Swaps in an 87-residue minibinder against an N-acetyltransferase domain

The target was an N-acetyltransferase domain-containing protein from Alphaproteobacteria.

Target sequence: MDIATRRMTADDLNALKGIDAAPTLNSTADRTADRIEGLASFLGQKAGAGLVAYALATDAMPELLLGYIIGFSVNQDAEIIDLVVRSDYRRQGIGRQLIKGFCDAFGDHVTYLEVARKNRPAYQLYLNMGFVEYGNRKAYYQTANGRDDAILMRKYGSISPDIKLKS

Starting binder: MAAELLEEFREAARDLIRKHAPEVREDFEDQFEAFRRRLPGGAFGIPAKALGQFLRRALRGHEEDAERLLDELDEVERAAREELERR

Computed backbone of the complex, before any changes:
Amino acid sequence: MDIATRRMTADDLNALKGIDAAPTLNSTADRTADRIEGLASFLGQKAGAGLVAYALATDAMPELLLGYIIGFSVNQDAEIIDLVVRSDYRRQGIGRQLIKGFCDAFGDHVTYLEVARKNRPAYQLYLNMGFVEYGNRKAYYQTANGRDDAILMRKYGSISPDIKLKS
Amino acid sequence: MAAELLEEFREAARDLIRKHAPEVREDFEDQFEAFRRRLPGGAFGIPAKALGQFLRRALRGHEEDAERLLDELDEVERAAREELERR
Repeated sequence: MDIATRRMTADDLNALKGIDAAPTLNSTADRTADRIEGLASFLGQKAGAGLVAYALATDAMPELLLGYIIGFSVNQDAEIIDLVVRSDYRRQGIGRQLIKGFCDAFGDHVTYLEVARKNRPAYQLYLNMGFVEYGNRKAYYQTANGRDDAILMRKYGSISPDIKLKS
Repeated sequence: MAAELLEEFREAARDLIRKHAPEVREDFEDQFEAFRRRLPGGAFGIPAKALGQFLRRALRGHEEDAERLLDELDEVERAAREELERR
């Protein structure tokens, strides 16, 4: 299956309604319909940006949206706000492609994110992509079964303090 | 209740932005408005996270102030969810 990424637009939102959202950076309080409305609001913002991952169309099948990543860029730093991959297409490198595409397009200096400590698959994915912990917020996420910390992570982009020493 | 907390948060955030990061004032207002518009309907999870992380980036070097604002934002979110659950 050939998988590609492209810029998210408002035209993608209807197709995204069908995507099952776990695991995700989203709050468990957001329902699927509420999540799509939140995406629409986010894309309407000047600083907001997103990518979708999709399976290339073939003669037999149309293009299929497989996941998305959204965030914002300010002063050339980037923040990942949400990352979702269809549950039936996980472990095929789609999350990795979305993160790489976002960092390449928007994270010239530093890319930041936060992830629930108990969301081990997402945490491990970010570690494997070169993100490192730099802090936490204790008991930030409330769940039905207790509290969960937010782990703050960052990854340096191609423009870093170390690179400037080689001019 | 959520409305009062929201106003307190907005004023605190505006004061800190004016003091420490005036160059992003308009961006803050855009992020705040996106969150505020979704608060009554319940579709504010993404806007809230975006607003919180925006404030964390804007107030780099002033982390204690940023964390206090994020605590206030968390209180607004909790109050709004409780109001929706009572409907």

All structures were modelled, and every statement about binding is a prediction drawn from those models, not a measurement.

Round 1. The starting binder, the first reference, received p.Ala50Gly and p.Arg57Lys in helix 3. Ala50 had rested against target Phe42 and Ile81. Arg57 had touched target Phe72 and Tyr112, with a salt bridge to Glu79 and a hydrogen bond to Tyr134. The variant's engagement with the target likely faded sharply, and no reliable pose emerged. Glycine removes a methyl group and loosens helices, while lysine offers fewer hydrogen bonds, so either could have been responsible.

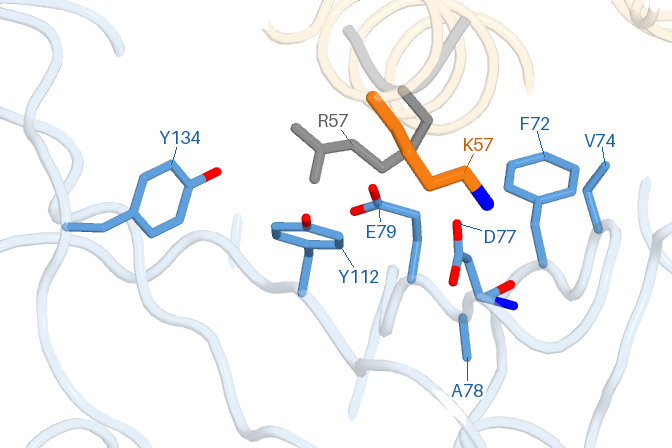
Close-up of p.Arg57Lys near target Phe72, Glu79, Tyr112 and Tyr134, with the old side chain gray, the new one orange and target residues blue. Dashes in these pictures mark polar contacts in a single prediction; the text goes by what most predictions agree on, which may be fewer bonds.

Round 2. The swaps were p.Arg37Ala in helix 2 and p.Glu67Phe in helix 4. Arg37 had no lasting target contact, whereas Glu67 had formed a salt bridge with target Arg137. Under this pair, predicted binding was essentially unaffected. Phe67 lay against Arg137 and made a backbone hydrogen bond to it, suggesting that the salt bridge was replaceable.

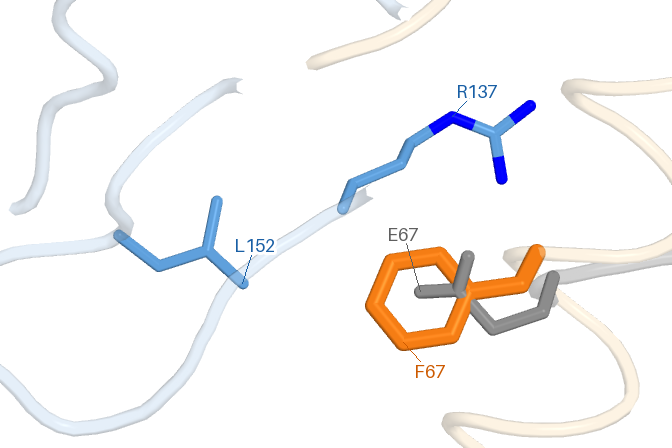
Close-up of p.Glu67Phe with target Arg137 and Leu152.

Round 3. Next came p.Phe54Glu and p.Glu67Lys. Phe54, in helix 3, had leaned on target Phe72, and Glu67 had paired with target Arg137. With both in the binder, its predicted affinity fell steeply, and the model found no dependable placement. A charge beside an aromatic ring and a lysine facing an arginine were both plausible causes.

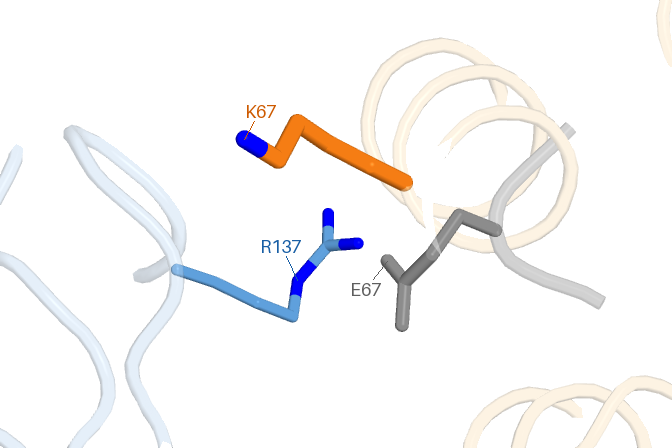
Close-up of p.Glu67Lys with target Arg137.

Round 4. The swaps p.Phe54Val and p.Arg57Phe replaced two binder residues that had touched target Phe72, the arginine also bonding to Glu79 and Tyr134. Engagement likely weakened greatly, and the complex could not be modelled with confidence. This round alone could not separate the loss of the ring from the loss of the charge.

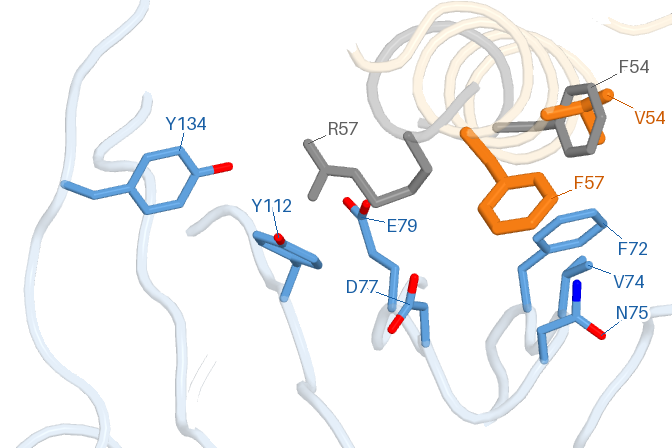
Close-up of p.Phe54Val and p.Arg57Phe with target Phe72, Val74, Glu79 and Tyr112.

Round 5. Here p.Phe54Gln accompanied p.Leu70His. Phe54 had contacted target Phe72, and Leu70, in helix 4, had lain along target Arg137. Under these swaps, predicted binding was far worse, with no trustworthy pose. Both made a hydrophobic contact more polar, though Phe54 was the position common to this round and the previous two.

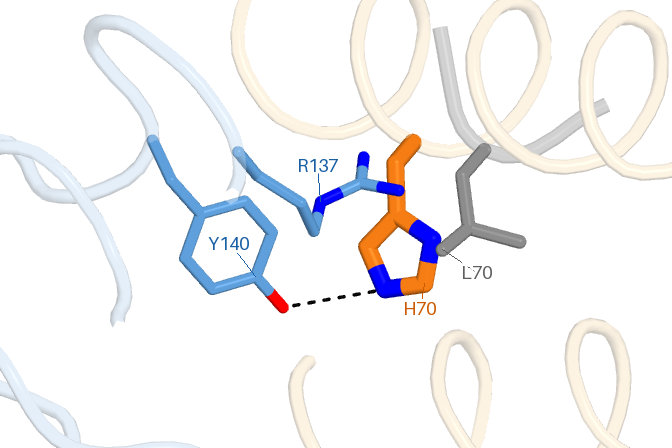
Close-up of p.Leu70His with target Arg137 and Tyr140.

Round 6. The swap p.Arg57Phe was made alone, removing the arginine's bonds to target Glu79 and Tyr134. The binder's expected affinity held steady. Phe57 settled against target Phe72, Val74, Asp77 and Tyr112, and binder Arg56 gained a salt bridge to target Glu114. These contacts apparently compensated, which pointed to p.Phe54Val as the damaging swap in round 4.

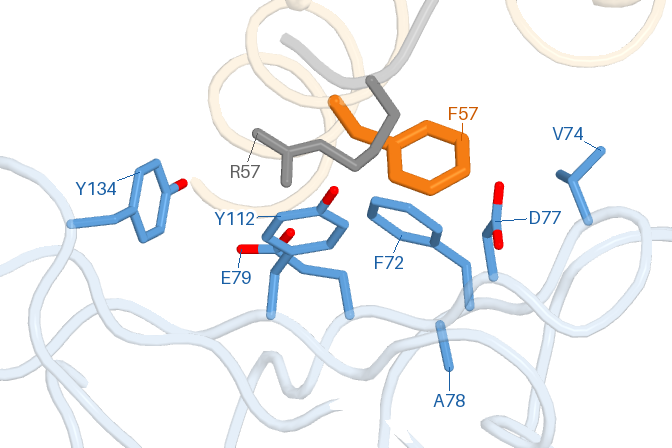
Close-up of p.Arg57Phe with target Phe72, Val74, Asp77 and Tyr112.

Round 7. The swaps were p.Val24Thr in helix 2 and p.Pro47Asn in helix 3. Val24 had made no regular target contact, and Pro47 had only grazed target Gly38. Engagement likely intensified, and this variant became the reference. Thr24 brushed target Val74 and Asn75, while Asn47 brushed Gly38, Ser41, Phe42 and Gln45. Such faint contacts explained little, and neither swap could be credited alone.

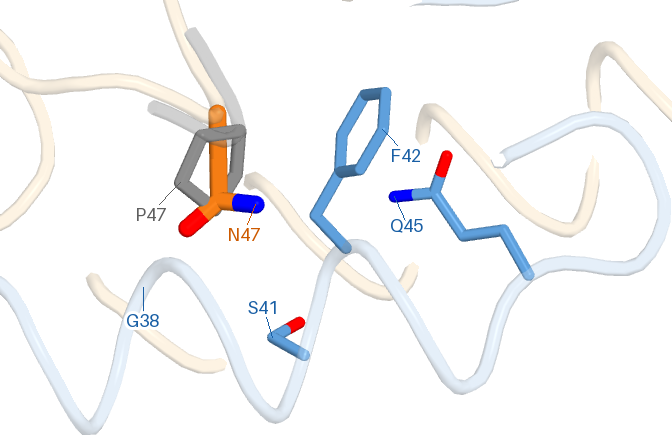
Close-up of p.Pro47Asn with target Gly38, Ser41, Phe42 and Gln45.

Round 8. In helix 2, p.Ala34Leu replaced an alanine that had sat against target Gln45. Under this swap, predicted binding was worse. Leu34 touched both Ser41 and Gln45 of the target, so added contact brought no benefit. A bulky hydrophobic group may have fitted poorly against this polar surface.

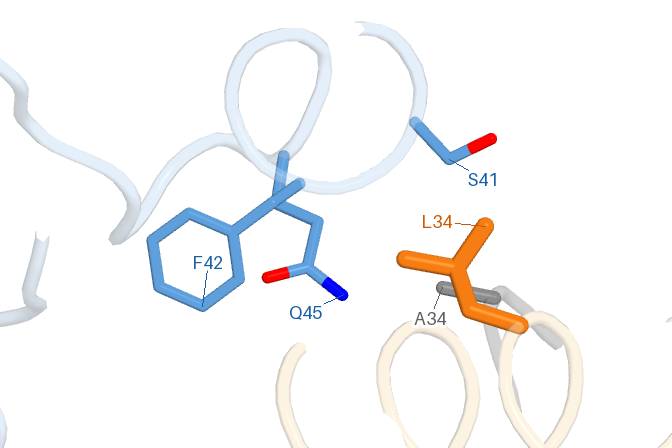
Close-up of p.Ala34Leu with target Ser41, Phe42 and Gln45.

Round 9. Helix 3 received p.Gln53Arg and p.Ala58Tyr. Gln53 had touched target Phe72, Ile81 and Glu114 and hydrogen-bonded to Glu79, while Ala58 had skimmed Val74 and Asn75. With the pair in place, predicted affinity stayed level. Arg53 formed salt bridges with both glutamates, and Tyr58 made only glancing contact. The pose shifted and binder Gln31 lost its hydrogen bond to target Gln45, so gains and losses may have cancelled.

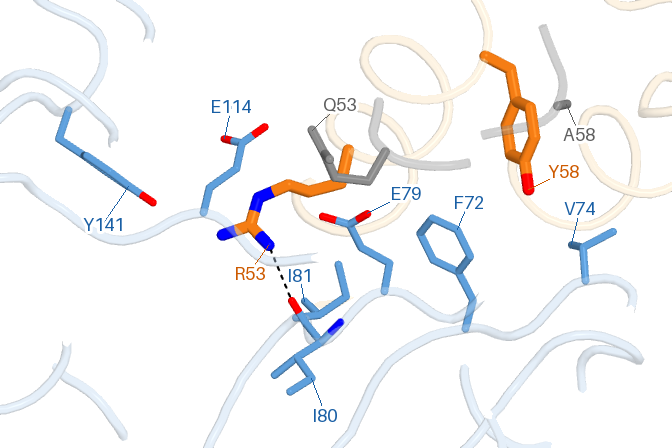
Close-up of p.Gln53Arg and p.Ala58Tyr with target Phe72, Val74, Glu79 and Glu114.

Round 10. The single swap p.Phe54Ala removed the ring that, in the reference, covered target Phe72 and Val74. Engagement likely dropped drastically, and no credible pose remained. A methyl group presumably could not cover this hydrophobic patch on the target's strands.

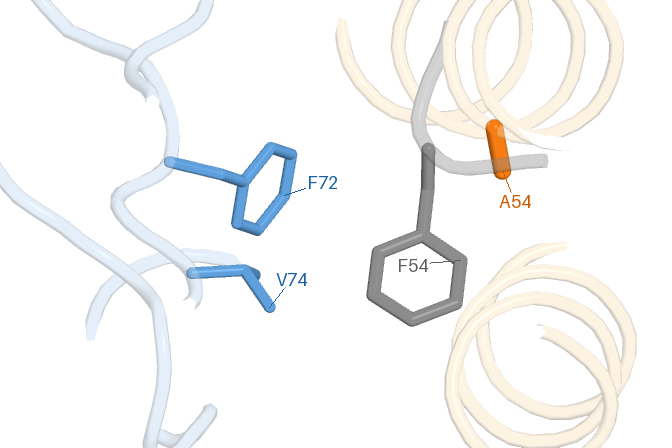
Close-up of p.Phe54Ala with target Phe72 and Val74.

Round 11. The swaps were p.Lys49Arg and p.Ala58Ile, both in helix 3. Lys49 had lain against target Ile81 and Glu114, hydrogen-bonding to the Ile81 backbone, and Ala58 had just reached Val74 and Asn75. Under the pair, modelled binding was about the same. Arg49 instead met target Asn26 and Tyr141 and formed a salt bridge with Asp82, while Ile58 rested on Val74. This acidic neighbourhood seemed to accept either long, positive side chain.

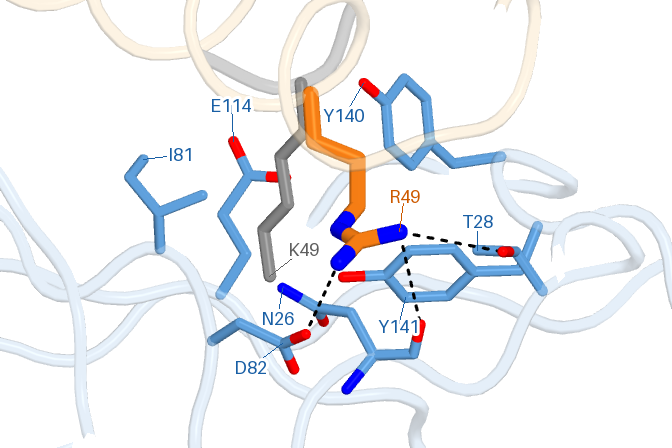
Close-up of p.Lys49Arg with target Asn26, Ile81, Asp82, Glu114 and Tyr141.

Round 12. In helix 2, p.Gly41Thr changed a residue with no persistent target contact. The binder's predicted affinity rose, and the variant became the reference. Thr41 made no lasting contact either, but binder Gln31 now reached target Phe42, and binder Ile46 traded target Ile70 for Arg35 and Ile81. The effect was probably indirect, perhaps through a less flexible backbone.

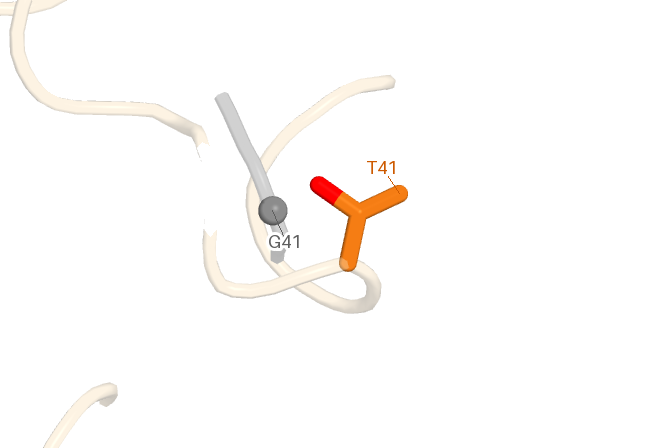
Close-up of p.Gly41Thr, with no target residue near enough to be drawn.

Round 13. In helix 4, p.Asp71Met replaced a salt-bridge partner of target Arg137. Engagement likely remained steady. Met71 found no consistent contact, and binder Glu67 also lost its bridge to Arg137. As in round 2, these ion pairs appeared to contribute little, possibly because water competed for them.

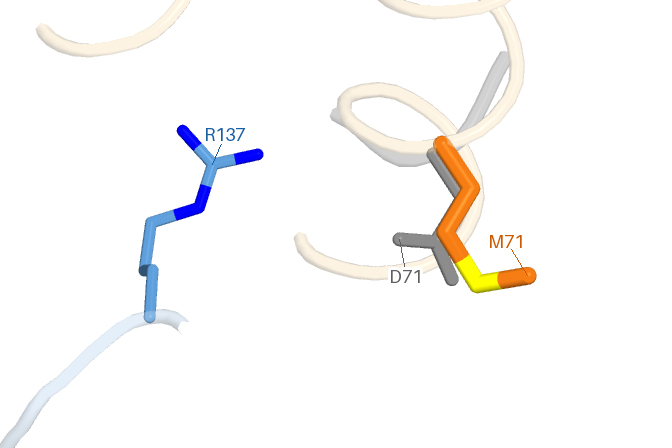
Close-up of p.Asp71Met with target Arg137.

Round 14. The swaps were p.Ala43Ser, in the loop before helix 3, and p.Leu70Ala. Ala43 had touched target Asp34, and Leu70 had touched target Arg137. Under these swaps, predicted binding was worse. Ser43 added a hydrogen bond to Asp34, but Ala70 no longer held contact with the target. The lost leucine packing was the likelier cause, although it was not isolated.

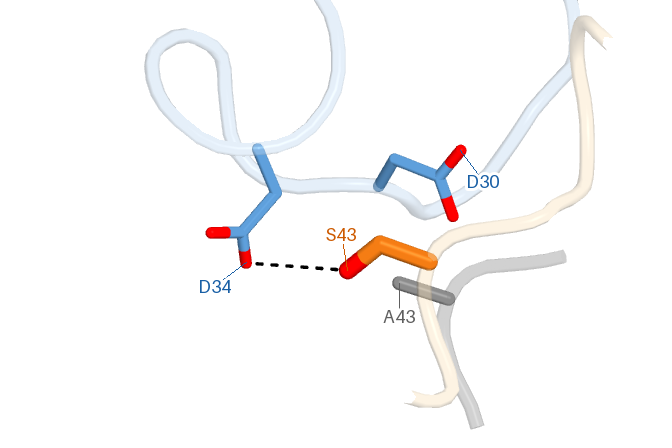
Close-up of p.Ala43Ser with target Asp30 and Asp34.

Round 15. Early in helix 3, p.Ile46Ala shortened a side chain nestled among target Arg35, Leu39, Ile81 and Asp82. The binder's expected affinity fell heavily. Ala46 only grazed target Asp30 and Ile81, and binder Asn47 lost its hydrogen bond to the target Gly38 backbone. The isoleucine had probably anchored this end of the helix by filling the space between the target's helix and strand.

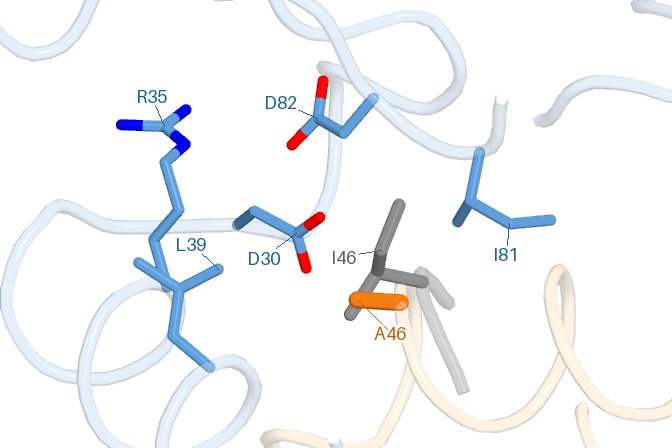
Close-up of p.Ile46Ala with target Arg35, Leu39, Ile81 and Asp82.

Round 16. With p.Phe54Leu, an aliphatic side chain replaced the ring on target Phe72 and Val74. Engagement likely faded markedly. Leu54 still touched both residues, although several helix 2 contacts were lost. Taken with the other swaps here, this suggested that the site needed the size or flat shape of an aromatic ring as well as hydrophobicity.

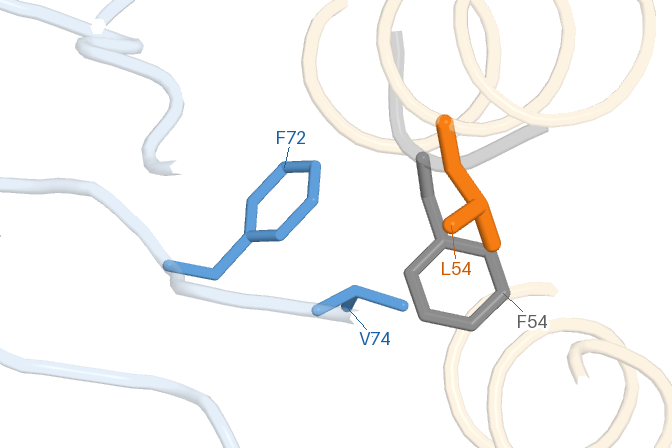
Close-up of p.Phe54Leu with target Phe72 and Val74.

Round 17. The swaps were p.Asn47Ala and p.Gln53Tyr. Asn47 had hydrogen-bonded to the target Gly38 backbone, and Gln53 had fitted among target Phe72, Glu79, Ile81 and Glu114. Under the pair, predicted binding was far worse. The pose moved, Ala47 lost steady contact, and Tyr53 touched only Glu79. A rigid ring may not have fitted where flexible glutamine and arginine had, but the missing Asn47 bond could also have mattered.

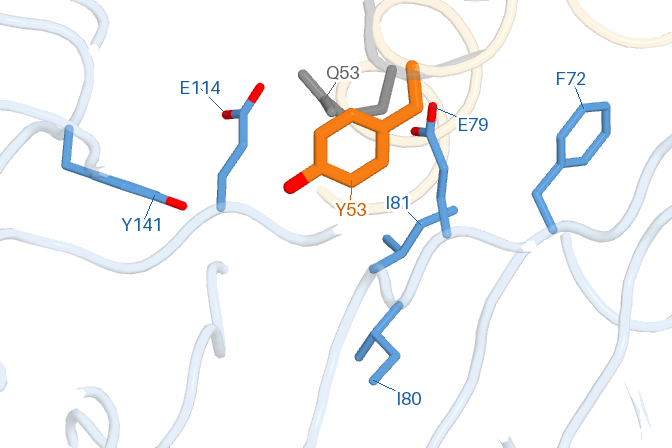
Close-up of p.Gln53Tyr with target Phe72, Glu79, Ile81 and Glu114.

Round 18. Here p.Gln31Ala, in helix 2, accompanied p.Ala43Ser. Gln31 had touched target Phe42 and hydrogen-bonded to Gln45, while Ala43 had rested on target Asp34. With both swaps, predicted affinity rose, and the variant became the reference. Ala31 only skimmed Gln45, and Ser43 bonded to the target Asp34 backbone. Binder Asp30 gained a hydrogen bond to the target Lys46 backbone, and binder Ala34 gained one to target Ser41. The smaller residue may have let helix 2 settle closer, though neither swap was tested alone.

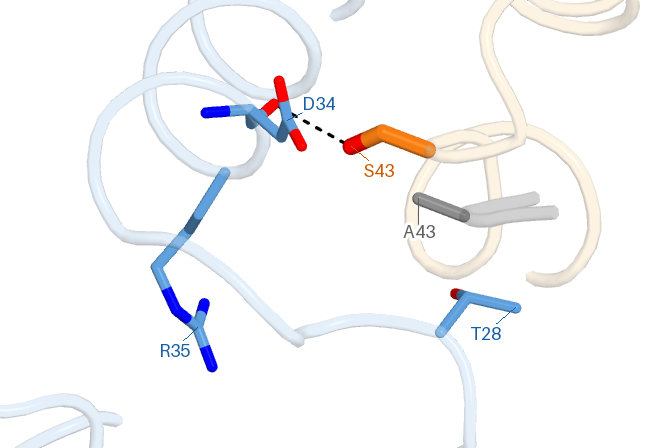
Close-up of p.Ala43Ser with target Thr28, Asp34 and Arg35.

This last reference was the best design overall, carrying p.Val24Thr, p.Gln31Ala, p.Gly41Thr, p.Ala43Ser and p.Pro47Asn. It had a confidently modelled interface and was predicted to bind far better than the start.

Final binder: MAAELLEEFREAARDLIRKHAPETREDFEDAFEAFRRRLPTGSFGINAKALGQFLRRALRGHEEDAERLLDELDEVERAAREELERR

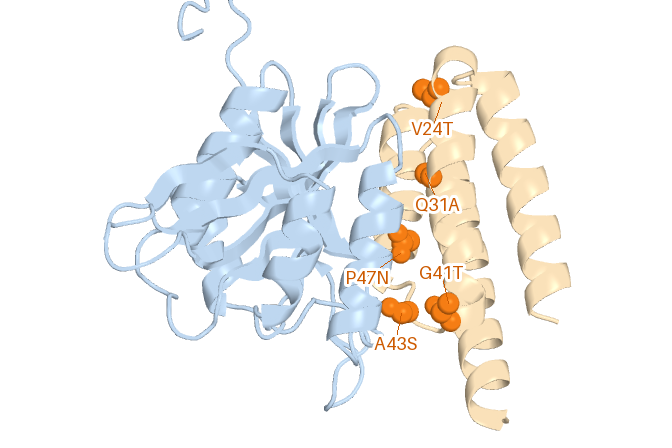
The final complex, with the target pale blue, the binder pale orange and side chains that differ from the start as orange spheres.

The predictions favored an interface carried by binder helix 3, above all by Phe54 on target Phe72 and Val74, and by a bulky hydrophobic residue at 46 beside target Leu39. Around these anchors, they accepted lysine or arginine at binder position 49, glutamine or arginine at 53 between target Glu79 and Glu114, and arginine or phenylalanine at 57 against target Tyr112. On paired swaps alone, they leaned toward keeping binder Ala50 and Leu70, with alanine at 31, serine at 43 and asparagine at 47. Threonine at 41 was favored despite having no steady contact, while the salt bridges to target Arg137 appeared optional. The changes to avoid were shrinking Ile46, replacing Phe54 with a smaller or polar residue, placing leucine at binder position 34 and, less certainly, placing tyrosine at 53.